# Fitting an antibody to the LTD domain

A protein surface that mixes greasy side chains with polar groups poses a double problem: a binder must cover the former while replacing the hydrogen bonds that the latter make with water. Here the surface belongs to the LTD domain of human lamin tail domain-containing protein 1.

Target sequence: EVGQFTSSSLGDVEIAEVNVKGLFVKLINSSLDKEMAIGDHILQQNVNGQTISLYRFLPNIVMQANSTVTVWAAASEAKHQPPSDFLWKEQDKFRASPDCITILCKPNGQAIAWYTPIH

Starting antibody Fv: VH: EVQLVQSGAEVKKPGASVKVSCKASGYFFFFYTFHWVRQAPGQGLEWIGGIVTYNGKTYYRRKFQGRVTMTADTSTSTVYMELSSLRSEDTAVYYCARLTGLVPGGEYDFGYWGQGTLVTVSS VL: DVQVTQSPSSLSASVGDRVTITCRSSQSLLEFLGFNGLSWYLHKPGKAPQLLIYDASTRDSGVPDRFSGSGSGTDFTLTISSLQPEDFATYYCLQDQGNIYTFGQGTKVEIK

The predicted pose of the binder on its target:
Amino acid sequence: EVGQFTSSSLGDVEIAEVNVKGLFVKLINSSLDKEMAIGDHILQQNVNGQTISLYRFLPNIVMQANSTVTVWAAASEAKHQPPSDFLWKEQDKFRASPDCITILCKPNGQAIAWYTPIH
Amino acid sequence: EVQLVQSGAEVKKPGASVKVSCKASGYFFFFYTFHWVRQAPGQGLEWIGGIVTYNGKTYYRRKFQGRVTMTADTSTSTVYMELSSLRSEDTAVYYCARLTGLVPGGEYDFGYWGQGTLVTVSS
Amino acid sequence: DVQVTQSPSSLSASVGDRVTITCRSSQSLLEFLGFNGLSWYLHKPGKAPQLLIYDASTRDSGVPDRFSGSGSGTDFTLTISSLQPEDFATYYCLQDQGNIYTFGQGTKVEIK
């Protein structure tokens, strides 16, 4: 769904969507043949330079080629079903407002994918 | 990798304005806040303000509110600070700085600094 | 604006000495997720400041392990366990509260 945001990345893993009701964040690996290790990667949200939401993937999580991973907020009432669906019980909703950027980072903080307002 | 290159030294008279630029090289300009810090002769470091580059939101120390304007140009990866109604006590080296990163804790610290710009205000 | 009190303002020490610098904030710096909005910097004349410690206790990449930070909330300490000739400089703490940043007054560390 095209909205007021754009998705960008350094590689094949992108943030496909931050749900407008804040129920999930969906990642996509658009490579047809390369998997991506996302263990210990950090999915975070930042408003005005401050981190407001931080989710860390468990170690050893791998995104298969041509696949998606969804991190569900608690308000979604989704089931935790790795490797495709991760329930984050500690976060009621993700922030979907236009003052927020959503970023996927390596464990060291290097951003590799981002979901930002269109300006 | 990340480099911050500031504009050159300025000499100004009291009452004038000065605009200092800080051009970032490297990746992810628009994710980070940029900050301006100064040091007057014989004084400590003083934070002036900061700017969130992707939406232009600014935060200024109260004493500079009304005299300082910070802007960002994402197309050139450059942030600017303009200080108006200059006084002799505004003579200082002005630094731009960027947050180190987006990891927990990294958004609270200044890991990258420009080389500094000397602004001299004299009659 | 939040007040930050750094002490001492200056000190003289010999190579090999243990040096302790303190920083006290008028309000708690503990942020969302349990991180402290406090960092420590070294500043030498003619050079840009250099980050040493962030999140109160985490050393930046490449910083020697003789530098350590501690504290939480309002009271923070930078310790240099064995002072080296290159460590004479002015040290500053920096606190962040709501995207407003405040440096301590600085501590000048002089050799001898």

HC and LC mark the antibody's heavy and light chains, each numbered sequentially rather than by an antibody scheme. All structures and outcomes come from computer predictions of the interface, not from measurements.

## HC Phe31Ile

What happens when isoleucine replaces this CDR-H1 phenylalanine?

The variant is predicted to bind better, and the mutation is kept. The starting antibody cannot be placed reliably on the target, whereas HC Ile31 rests against target Ile101 and Trp114. A smaller, branched hydrocarbon plausibly fits this greasy patch better than a ring.

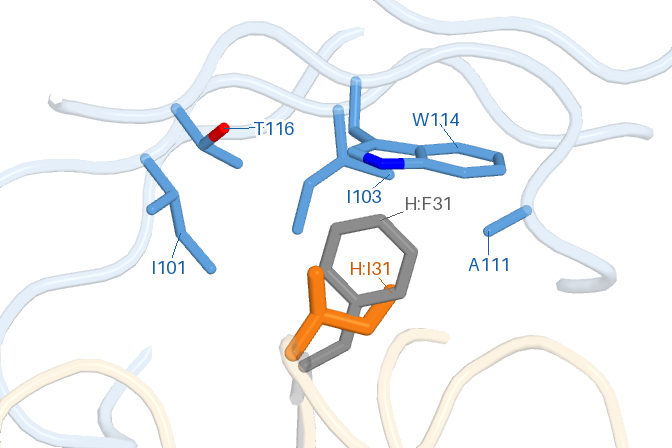
HC Phe31Ile, with the old side chain gray, the new one orange, and target residues including Ile101 and Trp114 blue. In every panel, a dashed line is a polar contact in that particular model; the text goes by what most predictions agree on, which may be fewer bonds.

## LC Phe32Thr

How does a small polar residue fare here in CDR-L1?

LC Phe32Thr is expected to give a stronger binder and is carried forward. Phenylalanine lies against target Thr51 and Ile52, while threonine has no lasting partner. However, LC Leu33 now reaches target Ile52, and LC Asp96 hydrogen-bonds to target Gln50, so removing the ring may let its neighbours settle.

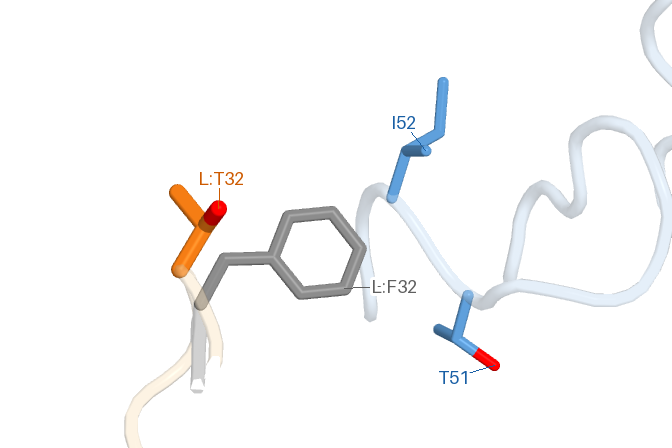
LC Phe32Thr beside target Thr51 and Ile52.

## HC Phe34Tyr and Val103Ile

What follows from enlarging both side chains a little?

The pair is predicted to bind worse and is dropped. HC position 34 makes no regular target contact either way. In CDR-H3, HC Ile103 keeps valine's contact with target Gly109 and adds Asn108. Elsewhere, HC Tyr54 trades packing against target Asp99 and Pro117 for hydrogen bonds to Asn46. Neither mutation can be blamed alone.

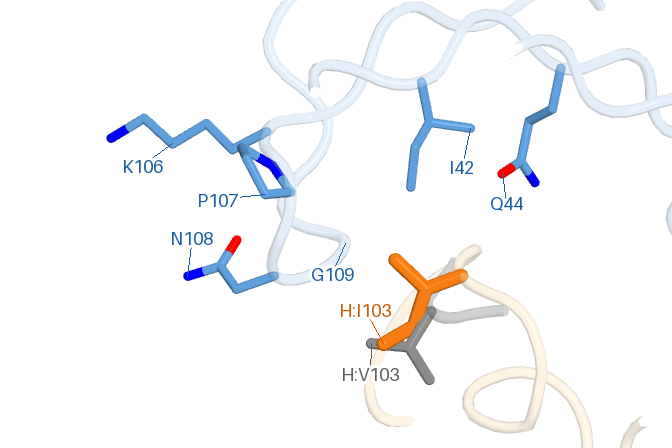
HC Val103Ile near target Ile42, Asn108 and Gly109.

## LC Leu30Tyr

What does tyrosine do at this CDR-L1 position?

Predicted binding is about the same, so leucine stays. Unlike leucine, tyrosine engages target Gln50 through both packing and a hydrogen bond. Losses elsewhere, including HC Tyr54 packing against target Asp99 and Pro117, may offset that gain.

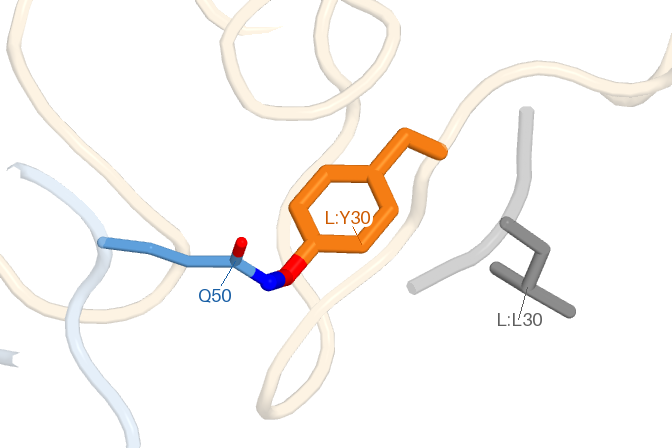
LC Leu30Tyr beside target Gln50.

## HC Leu102Gln

How does exchanging a hydrocarbon for an amide affect CDR-H3?

HC Leu102Gln is expected to make a weaker binder, though with some doubt, and is not kept. Leucine touches target Ile103, while glutamine lies against Gly109 and Ala111 instead. LC Asp96 and Asn99 also lose their hydrogen bonds to target Gln50. Giving up a hydrophobic pairing may be part of the cost.

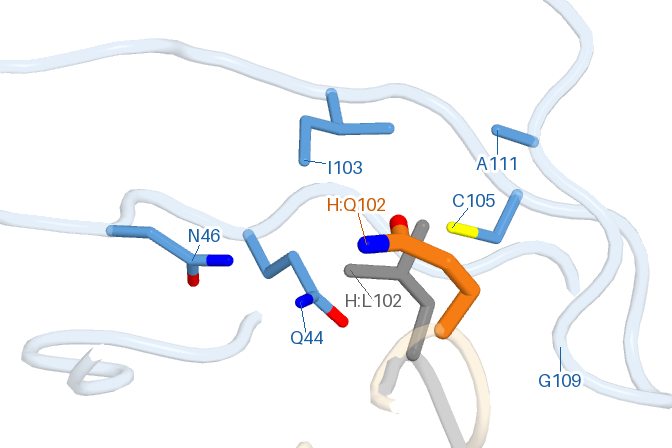
HC Leu102Gln among target Ile103, Gly109 and Ala111.

## HC Tyr54Asn and Tyr108Gln

What if amides replace both tyrosines?

Little changes in predicted binding, and the best design so far stands. In CDR-H2, HC Tyr54 hydrogen-bonds to the target backbone at Asn48 and Asp99 and rests against Asp99, Ile101 and Pro117. Asparagine retains only Ile101, adding a backbone hydrogen bond to target His119. In CDR-H3, HC position 108 loses a glancing contact with target Gln50. New contacts, such as HC Phe30 against target Trp114, may compensate.

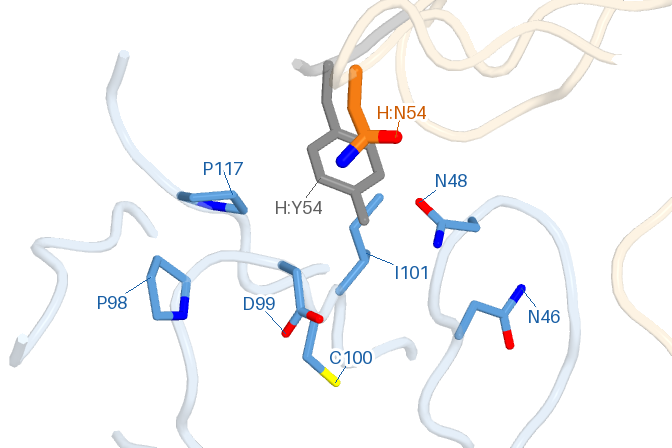
HC Tyr54Asn with target Asn48, Asp99, Ile101 and Pro117.

## HC Ile31Lys

What is the effect of a positive charge here?

With HC Ile31Lys, the antibody is predicted to bind far worse, so isoleucine remains. Isoleucine sits against target Ile101 and Trp114, but the lysine variant has no reliable placement. Burying a charge against these nonpolar side chains is a likely penalty.

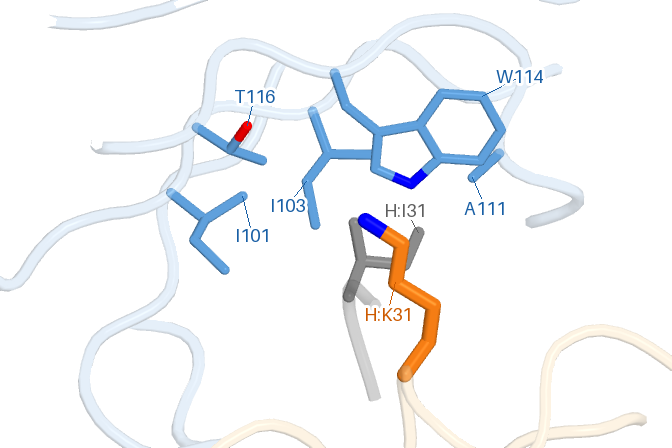
HC Ile31Lys with target Ile101, Ile103 and Trp114.

## HC Phe28Pro

How does proline fare in CDR-H1?

A slightly stronger binder is expected, and HC Phe28Pro joins the best design so far. Phenylalanine has no consistent partner, whereas proline meets target Trp114, and proline rings often stack well on aromatics. The gain may be limited by LC Leu33 leaving target Ile52 and LC Asp96 leaving target Gln50.

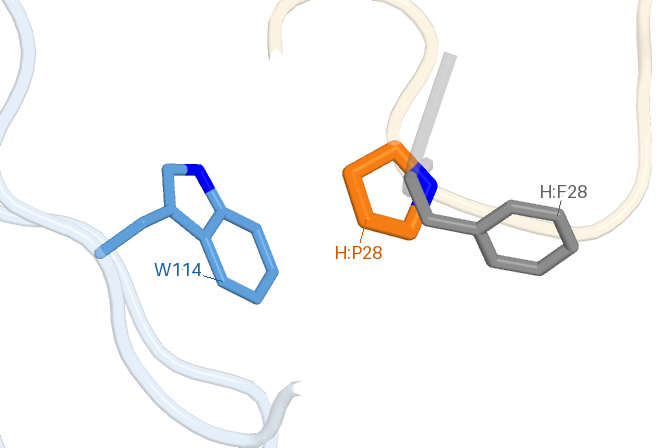
HC Phe28Pro beside target Trp114.

## HC Val52Arg

What happens when arginine replaces this CDR-H2 valine?

The result is expected to be a much weaker binder and is set aside. Valine nestles against target Asn48, while arginine leaves the antibody's position uncertain. There may be too little room for a long, charged side chain.

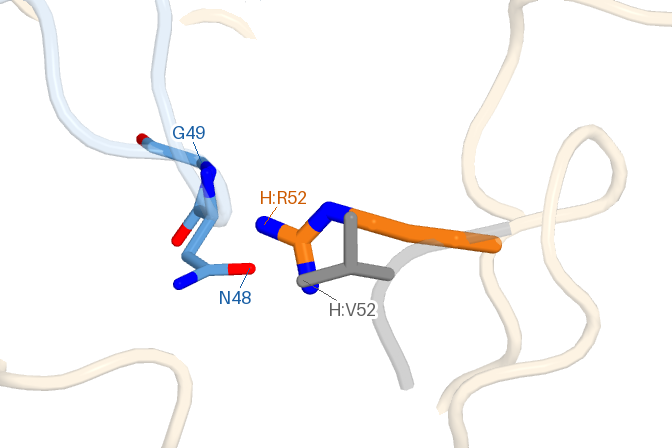
HC Val52Arg with target Asn48 and Gly49.

## HC Pro28Ile

How does isoleucine compare with proline?

The two are predicted to bind about equally well, and proline stays. Both touch target Trp114, suggesting that a compact nonpolar contact matters more here than proline's rigid backbone.

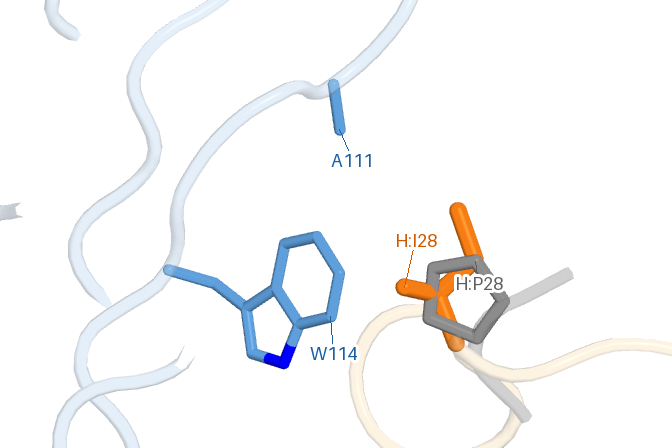
HC Pro28Ile near target Ala111 and Trp114.

## HC Phe30Ile and LC Leu30Tyr

What comes of changing CDR-H1 and CDR-L1 together?

This design is predicted to bind far better, and both mutations are kept. HC Phe30 lies against target Thr116, whereas isoleucine only grazes Trp114. LC Tyr30 again supplies the packing and hydrogen bond to target Gln50 that leucine lacks. CDR-H3 also adjusts: HC Leu102 and Pro104 engage target Thr51, and HC Tyr108 meets target Asn108.

The tyrosine alone makes little difference in an earlier round, but that design lacks HC Pro28, and HC Phe30Ile is never tested alone. The credit therefore belongs to the pair.

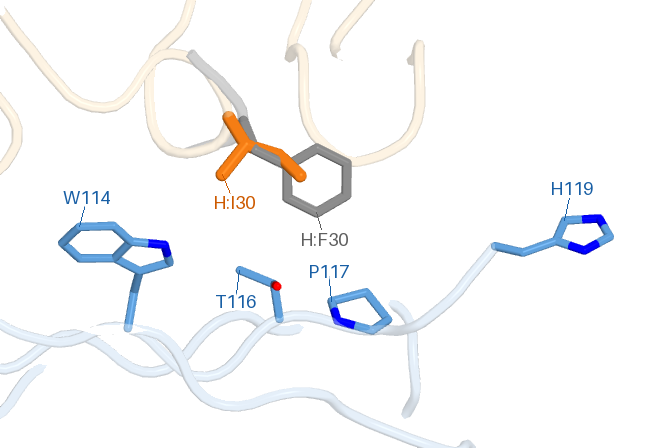
HC Phe30Ile near target Trp114 and Thr116.

## HC Val52Gln and Pro104His

How do larger, polar residues fare at these positions?

A far weaker binder is expected, so neither is retained. HC Val52 touches target Asn48 and HC Pro104 touches target Thr51, but the variant yields no trustworthy arrangement. Crowding at HC position 52 would agree with the arginine result, although the histidine could also be responsible.

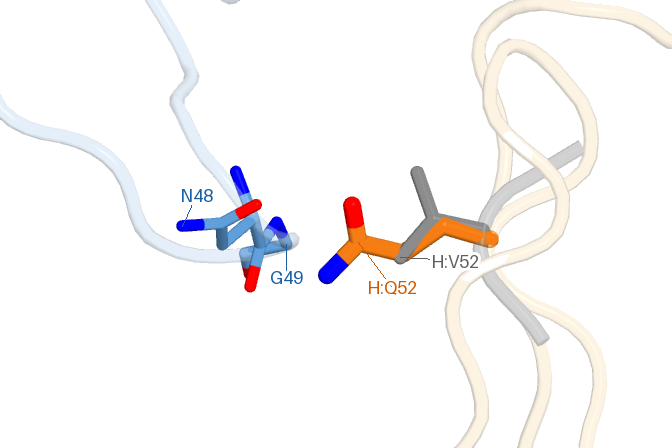
HC Val52Gln with target Asn48 and Gly49.

## HC Asn55Tyr

What if an aromatic ring replaces this CDR-H2 amide?

HC Asn55Tyr is predicted to bind much worse and is discarded. Asparagine hydrogen-bonds to target Asn48. Tyrosine instead bonds to the target backbone at Pro98 and Asp99 and leans on Asp99. Meanwhile, HC Tyr54 loses its packing there, and HC Tyr27 loses target Gln110 and Ala111. The new contacts apparently do not repay those they displace.

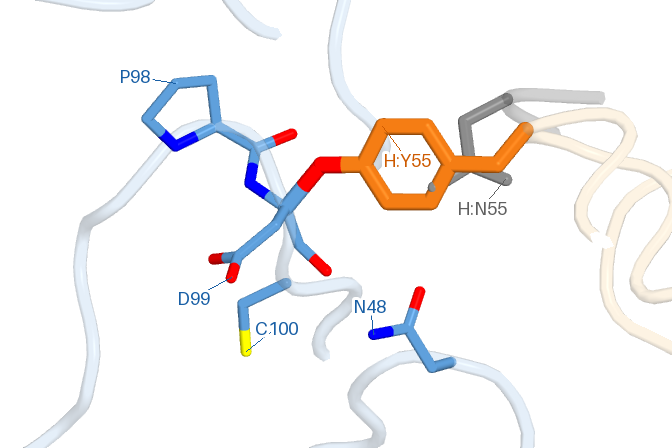
HC Asn55Tyr among target Asn48, Pro98 and Asp99.

## LC Asp60Ala

What does removing a negative charge from CDR-L2 do?

Predicted binding is essentially unchanged, and aspartate stays. Neither residue makes sustained contact with the target, which fits the neutral result, although some contacts shift elsewhere.

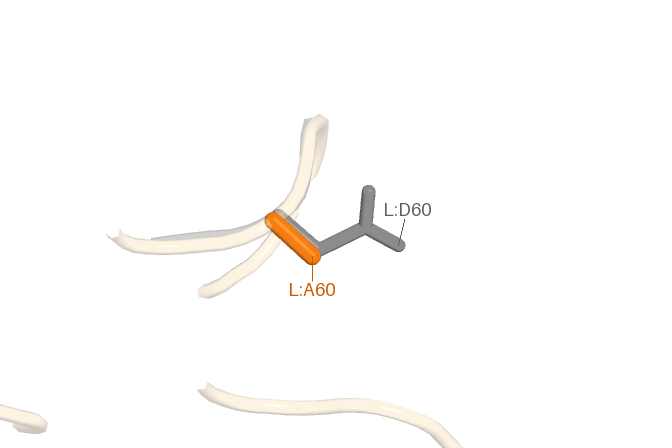
LC Asp60Ala, with no target residue close enough to draw.

## What the target asks of a binder

The best design overall carries HC Phe28Pro, Phe30Ile and Phe31Ile with LC Leu30Tyr and Phe32Thr. It is predicted to bind far better than the start, with a confidently modelled interface.

Its sequence: VH: EVQLVQSGAEVKKPGASVKVSCKASGYPFIIYTFHWVRQAPGQGLEWIGGIVTYNGKTYYRRKFQGRVTMTADTSTSTVYMELSSLRSEDTAVYYCARLTGLVPGGEYDFGYWGQGTLVTVSS VL: DVQVTQSPSSLSASVGDRVTITCRSSQSLYETLGFNGLSWYLHKPGKAPQLLIYDASTRDSGVPDRFSGSGSGTDFTLTISSLQPEDFATYYCLQDQGNIYTFGQGTKVEIK

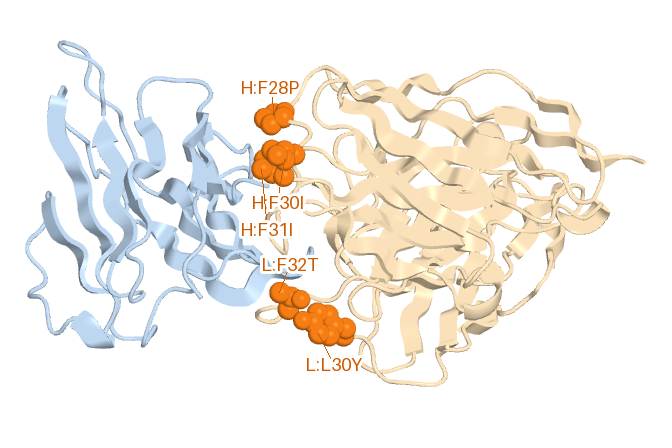
The final complex, with the target pale blue, the binder pale orange, and side chains that differ from the start as orange spheres.

The predictions favor compact nonpolar residues around target Ile101 and Trp114: isoleucine at HC 31 and proline or isoleucine at HC 28. Beside target Asn48, they favor small HC Val52 and hydrogen-bonding HC Asn55. HC Tyr54 also makes broad contact, yet it can be replaced together with HC Tyr108 at little predicted cost.

In CDR-H3, the preferred design keeps nonpolar HC Leu102, Val103 and Pro104, with the valine against target Ile42, Cys105 and Gly109. HC Tyr27 reaches target Gln110 and Ala111. Target Gln50 takes hydrogen bonds from LC Asn99 and LC Tyr30, the latter favored in combination with HC Ile30. At LC 32, small threonine is preferred to phenylalanine.

The predictions argue most strongly against long, charged side chains at HC 31 or 52, tyrosine at HC 55, and the pairing of HC Gln52 with His104. A new contact is worth judging by what happens across the rest of the interface.